Redesigning a Two-Helix Contact on a GIY-YIG Nuclease Family Protein

The target is a GIY-YIG nuclease family protein from Maricaulis, possibly one domain of it; the family is best known for cutting DNA. The binder is a 64-residue minibinder.

Target sequence: MRSRNCSTPAHGYQSAAFLVQSDGMRKWSSPLPFTAMSERRVPNRPGVYVLLRDETDPSSVLKIASSRSLRGAFSQIRLEPAGNWPVRPTGFLYFESLSESEEATRFLAEFRDRRGQRPMYNSGF

Starting binder sequence: EEEEETEEERERHRKMVRFLRRAAAYAREGGASEEEIARPFWAFLRRKIPSRGAARRVLRRALA

Here is the predicted structure of the unmutated complex.
């Protein structure tokens, strides 16, 4: 089903066919909860991350952003005060890339094209 | 009742209302009760809007 398996890059299309190691990893992680154990699993490498309202719902996207350290971004969000997040993220998804800024821009454009607007934490106020 | 607000402050508050209305819709879609929505929204607004009265007005408009 198109909407199920093609809505976000987070789900492979048997994306194994796209796991080309030209500049870095091209595979989305599974969603991770914000725990100390998950922090160990997040690489200390550049990439794109996605914040989810519900770690079991890949469509519940709150933010798409890049970081030079995915683990650093994970740790910062995990430790942020509750008041920073009117809707608190519960899931973290990542995509390693040495071109993380460009990839994040591309994923944001795709999200906007499919959903009609950017994720709520990517929109300004 | 309220402090005299600059045009920039009014625009910022309007943006906050739009943002929080969207956030509320997101939270309701995920099953949150109105209390589960209002509490973190208030905590957020208390950090962003110095005037308690203005923060309360923004909250009411966001949840309306």
């Amino acid at each position: 089903m198109r909407s199920r398996n093609c809505s976000t890059p987070a789900h492979g299309y048997q994306s194994a066919a796209f796991l080309v190691q030209s500049d870095g990893m091209r595979k989305w992680s599974s969603p991770l909860p914000f725990t100390a154990m998950s922090e160990r699993r997040v690489p200390n490498r550049p990439g794109v991350y996605v914040l989810l309202r519900d770690e079991t719902d890949p469509s519940s996207v709150l933010k798409i952003a890049s970081s030079r350290s995915l683990r650093g971004a994970f740790s910062q969000i995990r430790l942020e005060p509750a008041g920073n997040w009117p809707v608190r993220p519960t899931g973290f998804l990542y995509f390693e890339s040495l071109s993380e800024s460009e990839e994040a821009t591309r994923f944001l454009a795709e999200f906007r094209d499919r959903r009609g607007q950017r994720p709520m934490y990517n929109s300004g106020f | 009742e309220e402090e005299e607000e600059t045009e920039e402050e009014r625009e910022r508050h309007r943006k906050m209302v739009r943002f929080l209305r969207r956030a509320a819709a997101y939270a309701r879609e995920g099953g949150a009760s109105e209390e589960e929505i209002a509490r973190p929204f208030w905590a957020f607004l208390r950090r962003k809007i110095p005037s308690r009265g203005a923060a309360r007005r923004v909250l009411r408009r966001a949840l309306a």

The target site combines loop residues (R53, V61, P81, W85, P86, V87, Q117, R118, P119, G124, F125), helix residues (G83, N84, M120, Y121, S123) and the strand residue L62. Two binder helices covered it. On helix 1, K15, M16, F19 and L20 lay over P86 and F125, while R22, A23 and Y26 reached toward Q117, R118, M120, S123 and R53. On helix 2, P40, F41 and F44 met P86, and R47 met G83 and N84. Structures and outcomes alike were computed, not measured, so every statement about binding is a prediction. Each step changed the best design so far.

1. The mutations were K15R on helix 1 and P40M and F44I on helix 2. In the binder, K15 touched F125, P40 touched P86, and F44 touched both. The triple mutant was expected to be a much weaker binder and was dropped. The model gave no reliable placement, so new contacts cannot be read. Losing the aromatic ring at position 44 may have contributed, but the three changes cannot be separated.

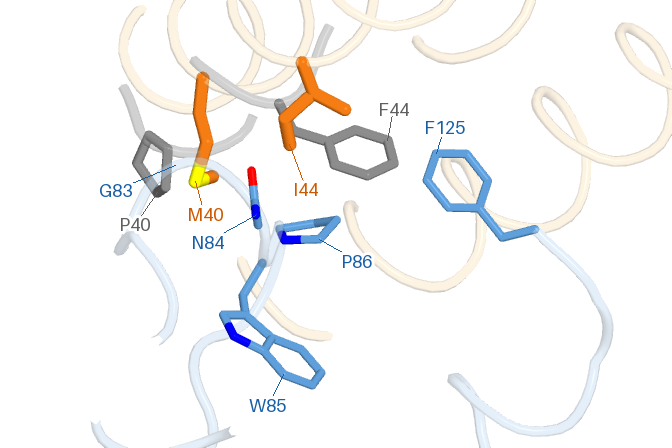
Binder mutations F44I and P40M near target residues G83, N84, W85, P86 and F125; old side chains are gray, new ones orange and target residues blue. Each close-up shows one of several predicted models, with close polar atoms joined by dashes; a bond that most other predictions lack is treated as absent in the text.

2. The next mutation was A27F, on helix 1, where the small A27 only grazed the target's V87. Predicted affinity was far lower, and A27 was kept. No trustworthy pose emerged to show where the new ring went. Phenylalanine is much larger than alanine, so crowding is a plausible cause.

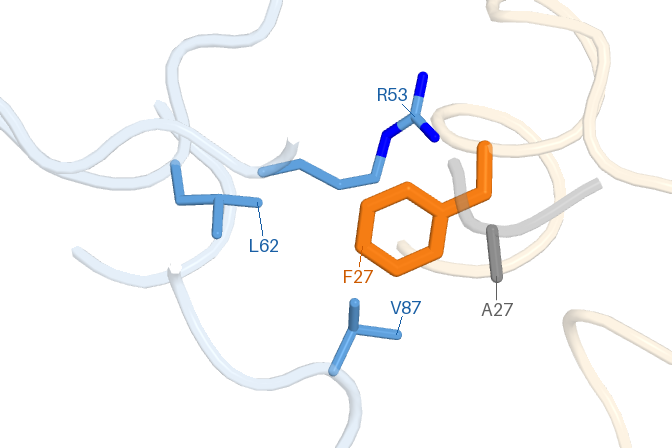
Binder mutation A27F near target residues R53, L62 and V87.

3. Three mutations came together: R22H, A23F and F44A. R22 packed against Q117 and M120, and its side chain hydrogen-bonded to S123 and to the backbone of R118. A23 touched M120, and F44 touched P86 and F125. The combination was predicted to be strongly harmful and was not carried forward. With the binding pose uncertain, the contacts do not show which change mattered. Alanine's small size at position 44 would be expected to leave P86 and F125 less covered.

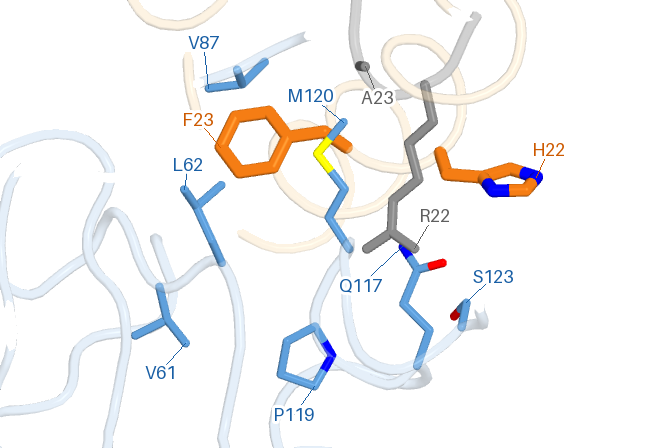
Binder mutations R22H and A23F near target residues V61, L62, V87, Q117, P119, M120 and S123.

4. On helix 2, F41 packed against P86, and the mutation was F41W. Although one aromatic residue replaced another, the variant was expected to be a much weaker binder, so F41 stayed. Its position on the target could not be modelled with confidence. Tryptophan's greater bulk may have been hard to accommodate here.

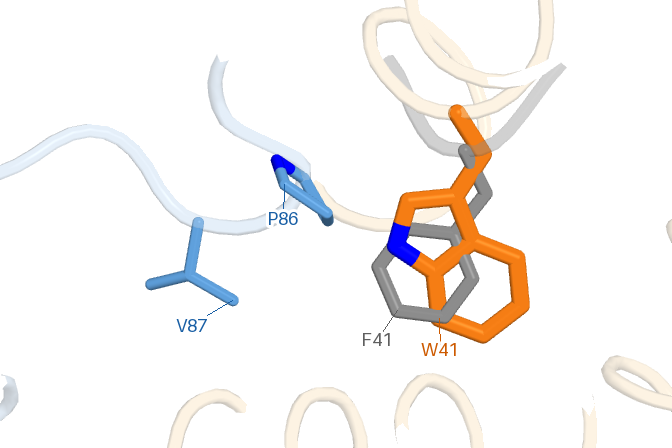
Binder mutation F41W near target residues P86 and V87.

5. The same exchange was then made three residues along, as F44W. F44 packed against P86 and F125. This time predicted affinity was higher, and W44 became part of the best design so far. W44 kept both contacts and added N84. The larger aromatic surface probably covered more of the target at this position.

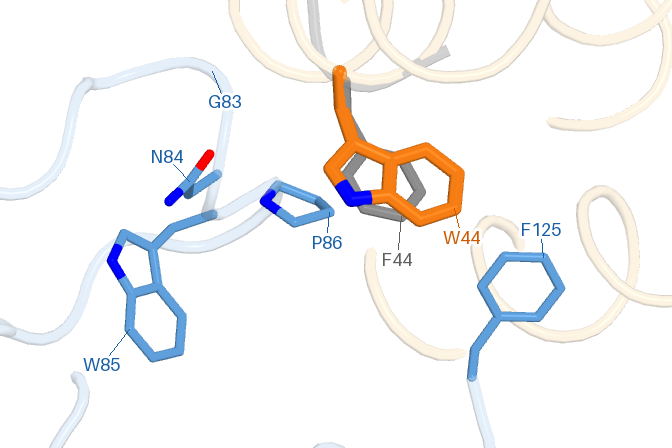
Binder mutation F44W near target residues G83, N84, W85, P86 and F125.

6. Y26E came next, on helix 1. Y26 packed against R53, S60, L62 and M120; its side chain hydrogen-bonded to the backbones of S60 and V61, and its own backbone hydrogen-bonded to R53. The mutation was predicted to be helpful and was carried forward. E26 gave up the contacts with S60 and V61 but kept the backbone bond and the packing on R53, L62 and M120. It also formed a salt bridge with R53, and this pairing of opposite charges likely outweighed the losses.

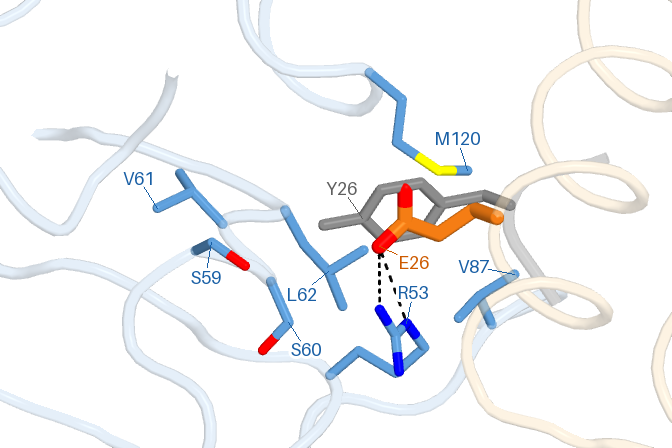
Binder mutation Y26E near target residues R53, S59, S60, V61, L62, V87 and M120.

7. R22F, G30W and P40W were combined. R22 still held Q117, M120, R118 and S123, whereas G30 only brushed R53 and P40 only brushed W85 and P86. The variant was expected to be a far weaker binder, and none of its mutations was kept. There was no dependable pose from which to judge the new side chains. Phenylalanine cannot replace arginine's side-chain hydrogen bonds, though the two added tryptophans may also have done damage.

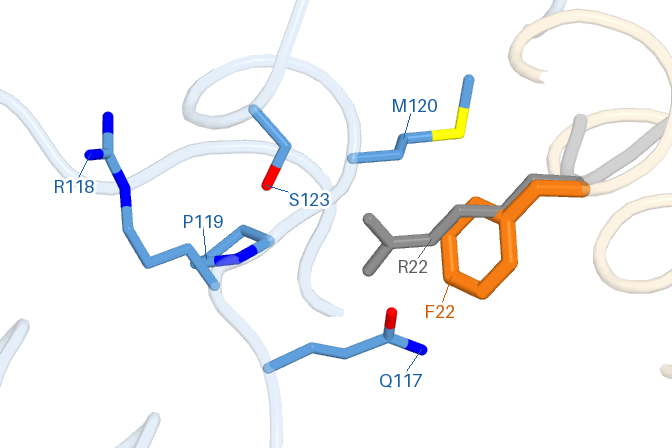
Binder mutation R22F, laid onto the earlier design's pose, near target residues Q117, R118, P119, M120 and S123.

8. R47K was a conservative mutation on helix 2. R47 packed against G83 and hydrogen-bonded to N84. It was predicted to be harmless, with affinity about the same, and R47 was retained. K47 made the same two contacts, presumably because lysine is also long and positively charged.

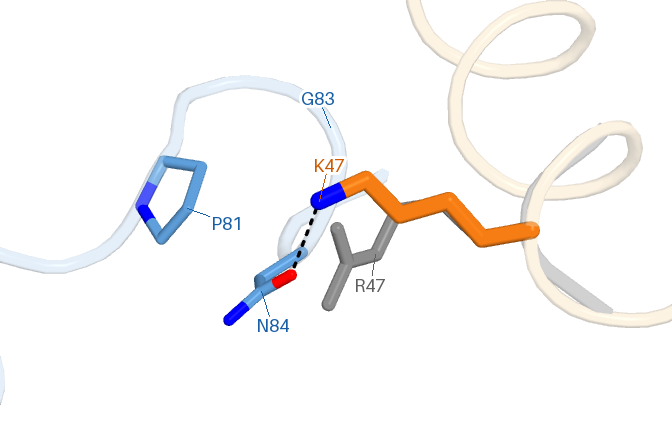
Binder mutation R47K near target residues P81, G83 and N84.

9. L20V trimmed a helix 1 side chain that packed against P86. Small as the change looks, predicted affinity was far lower, and L20 remained. The model could not settle on how the variant would bind. Valine is smaller than leucine and may have covered P86 less well.

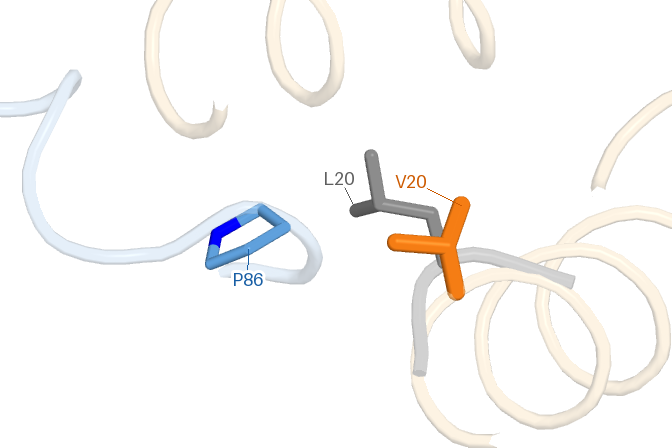
Binder mutation L20V near target residue P86.

10. L20I, R22I and F41N were introduced together. L20 and F41 both packed against P86, and R22 made its usual contacts with Q117, R118, M120 and S123. The set was predicted to be severely harmful and was discarded. Again the modelled placement was too uncertain to yield contacts. Isoleucine cannot form arginine's side-chain hydrogen bonds, and asparagine is more polar than phenylalanine, but the share of each change is unknown.

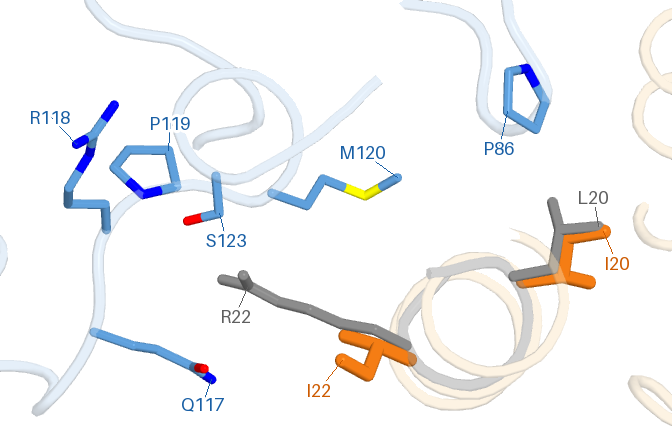
Binder mutations R22I and L20I, laid onto the earlier design's pose, near target residues P86, Q117, R118, P119, M120 and S123.

11. R14L replaced a charged helix 1 residue that had no steady contact with the target. Predicted affinity was essentially unchanged, and R14 was kept. L14 made no steady contact either, which probably explains the neutral result.

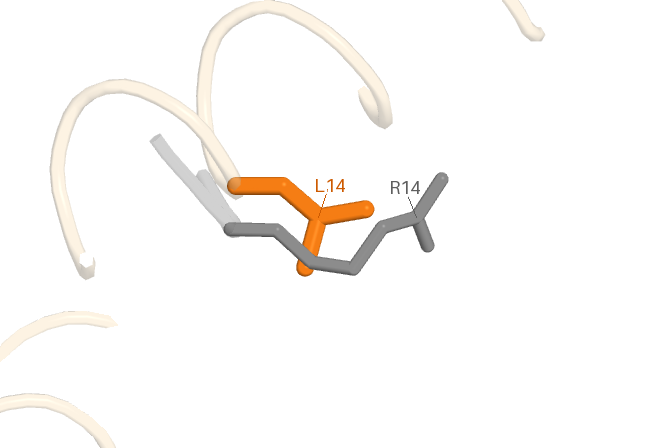
Binder mutation R14L, with no target residue close enough to be drawn.

12. E26K reversed the charge at a position that formed a salt bridge with R53, packed against R53, L62 and M120, and made a backbone hydrogen bond to R53. The variant was expected to be a much weaker binder, so E26 stayed. No convincing bound arrangement was found. Lysine and R53 are both positively charged, so repulsion is a likely reason.

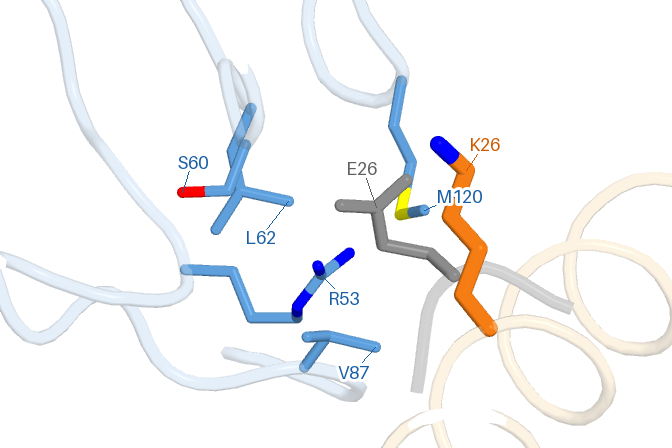
Binder mutation E26K near target residues R53, S60, L62, V87 and M120.

13. R22E was tested alone. R22 packed against Q117 and M120 and hydrogen-bonded to S123 and the backbone of R118. Predicted affinity fell sharply, and R22 was retained. E22 touched only M120, while E26 lost its own contact with M120. The missing hydrogen bonds to R118 and S123 probably account for much of the drop.

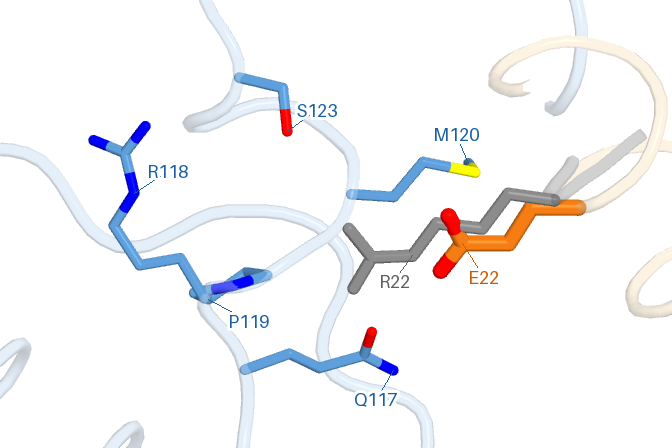
Binder mutation R22E near target residues Q117, R118, P119, M120 and S123.

14. This step joined R22Q, A43S and W44G. R22 held the Q117 to S123 stretch, A43 barely met G83, and W44 packed against N84, P86 and F125. The combination was predicted to be very harmful and went no further. Its pose was unreliable, so no single mutation can be blamed. Glycine has no side chain to replace tryptophan's broad surface, which may be part of the reason.

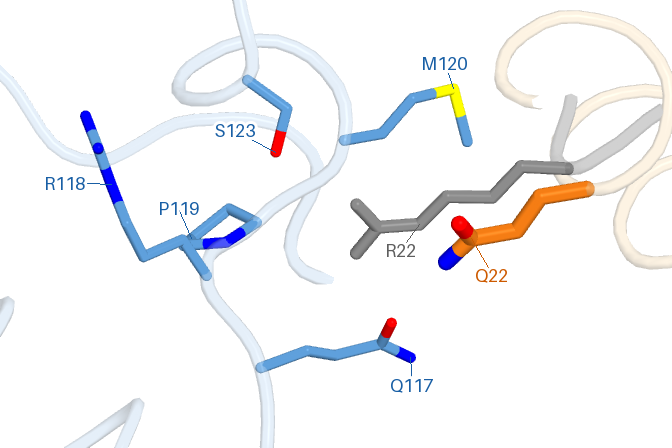
Binder mutation R22Q near target residues Q117, R118, P119, M120 and S123.

15. R47E reversed the charge on the helix 2 residue that packed against G83 and hydrogen-bonded to N84. It was expected to be a weaker binder, and R47 was kept. E47 made no steady contact with the target. Glutamate is shorter than arginine, which may explain the lost reach.

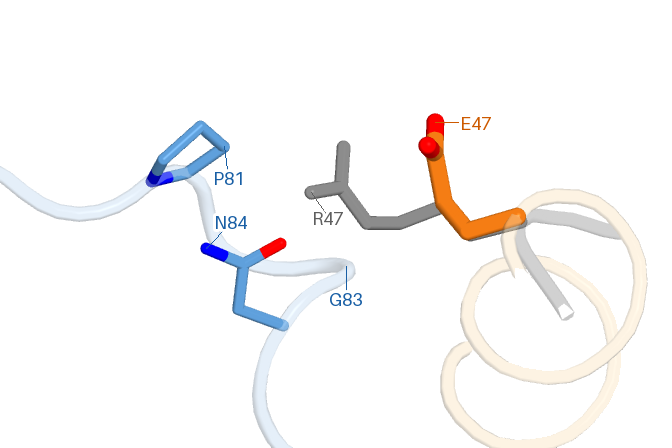
Binder mutation R47E near target residues P81, G83 and N84.

16. R12L, A27L and F41L were made together. R12 barely met F125, A27 barely met V87, and F41 packed against P86. Predicted affinity was higher, and all three mutations entered the best design so far. L12 now packed against F125 and L27 against V87; E26 also gained V87, while L41 only grazed P86. Added nonpolar contact is a likely benefit, but the individual contributions are unresolved.

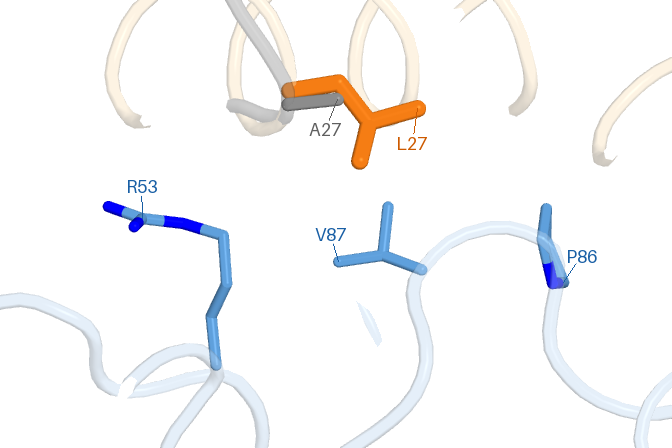
Binder mutation A27L near target residues R53, P86 and V87.

17. E26D, E29D and A43K followed. E26 had its backbone hydrogen bond and salt bridge to R53 and packed against L62 and V87; E29 barely met R53, and A43 had no steady contact. The variant was expected to be a weaker binder, so none was kept. D26 held on to R53 but lost L62 and V87, perhaps because aspartate is shorter. D29 lost its slight contact, while K43 gained G83 and L41 packed on P86. The cause cannot be pinned to one mutation.

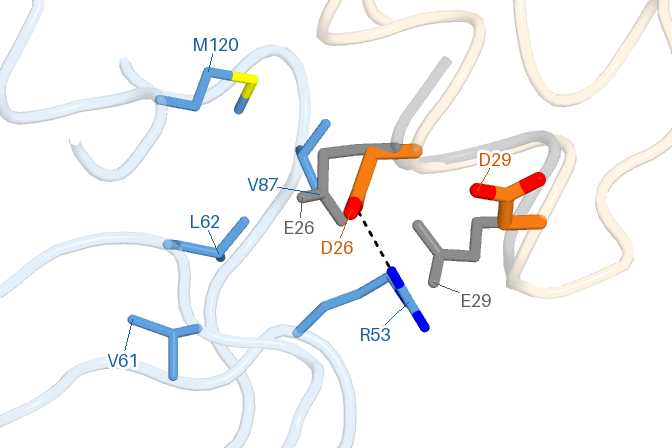
Binder mutations E26D and E29D near target residues R53, V61, L62, V87 and M120.

18. F19W, E26S and E34D were combined. F19 packed against P86, M120, Y121 and F125, E26 made the contacts just described, and E34 touched nothing steadily. Overall the set was predicted to be harmless, with no clear gain, and was not adopted. W19 kept all four contacts and added side-chain hydrogen bonds to the backbones of M120 and S123. S26 lost the salt bridge and the packing but hydrogen-bonded to R53, while E29 formed a salt bridge with R53. D34 still made no steady contact. Gains and losses may have offset each other.

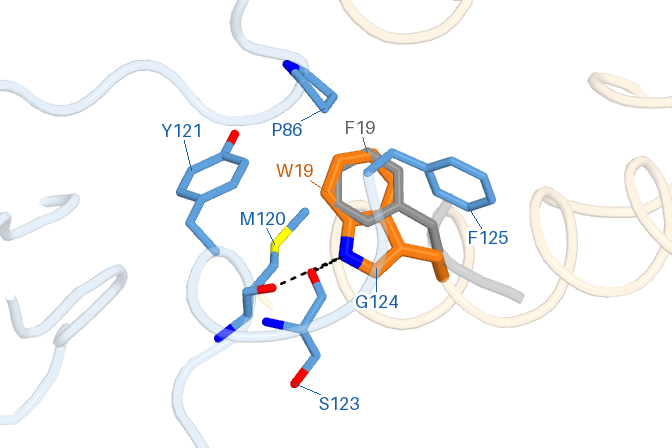
Binder mutation F19W near target residues P86, M120, Y121, S123, G124 and F125.

The overall best was the design from step 16, carrying R12L, Y26E, A27L, F41L and F44W. It was expected to be a far stronger binder than the start.

Final binder sequence: EEEEETEEERELHRKMVRFLRRAAAELREGGASEEEIARPLWAWLRRKIPSRGAARRVLRRALA

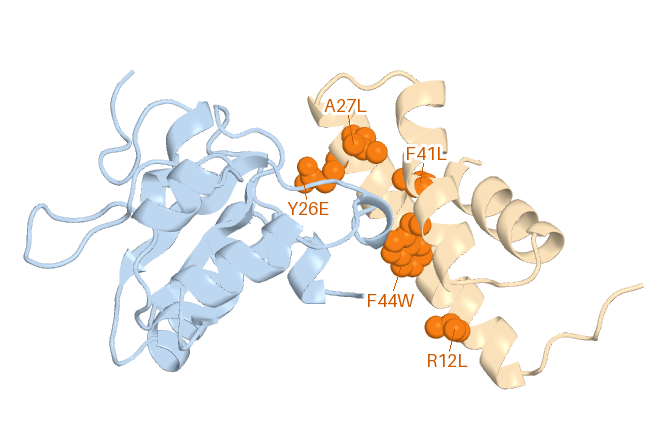
The whole final complex, with the target pale blue, the binder pale orange, and the side chains that differ from the start shown as orange spheres.

What this target wants from a binder, as far as the predictions favor it, is a nonpolar and aromatic surface over P86 and F125, flanked by well-placed charged groups. F19, L20 and W44 carry much of that surface, with L12, K15, M16 and P40 adding to it. Position 44 favors a large aromatic side chain: tryptophan helped alone, while isoleucine, alanine and glycine appeared only in failed combinations. Leucine is the safe choice at position 20. Position 41 did not accept tryptophan, though leucine was tolerated within a helpful set.

R22 should stay arginine, since glutamate alone was strongly harmful and every other replacement sat in a failed group. Position 26 favors glutamate opposite R53 and should not carry lysine; serine was tolerated only alongside other changes. Position 47 wants a long, positively charged side chain near G83 and N84. Position 27 may suit leucine against V87, but phenylalanine appears too large. Position 14, away from the target, offers little to gain.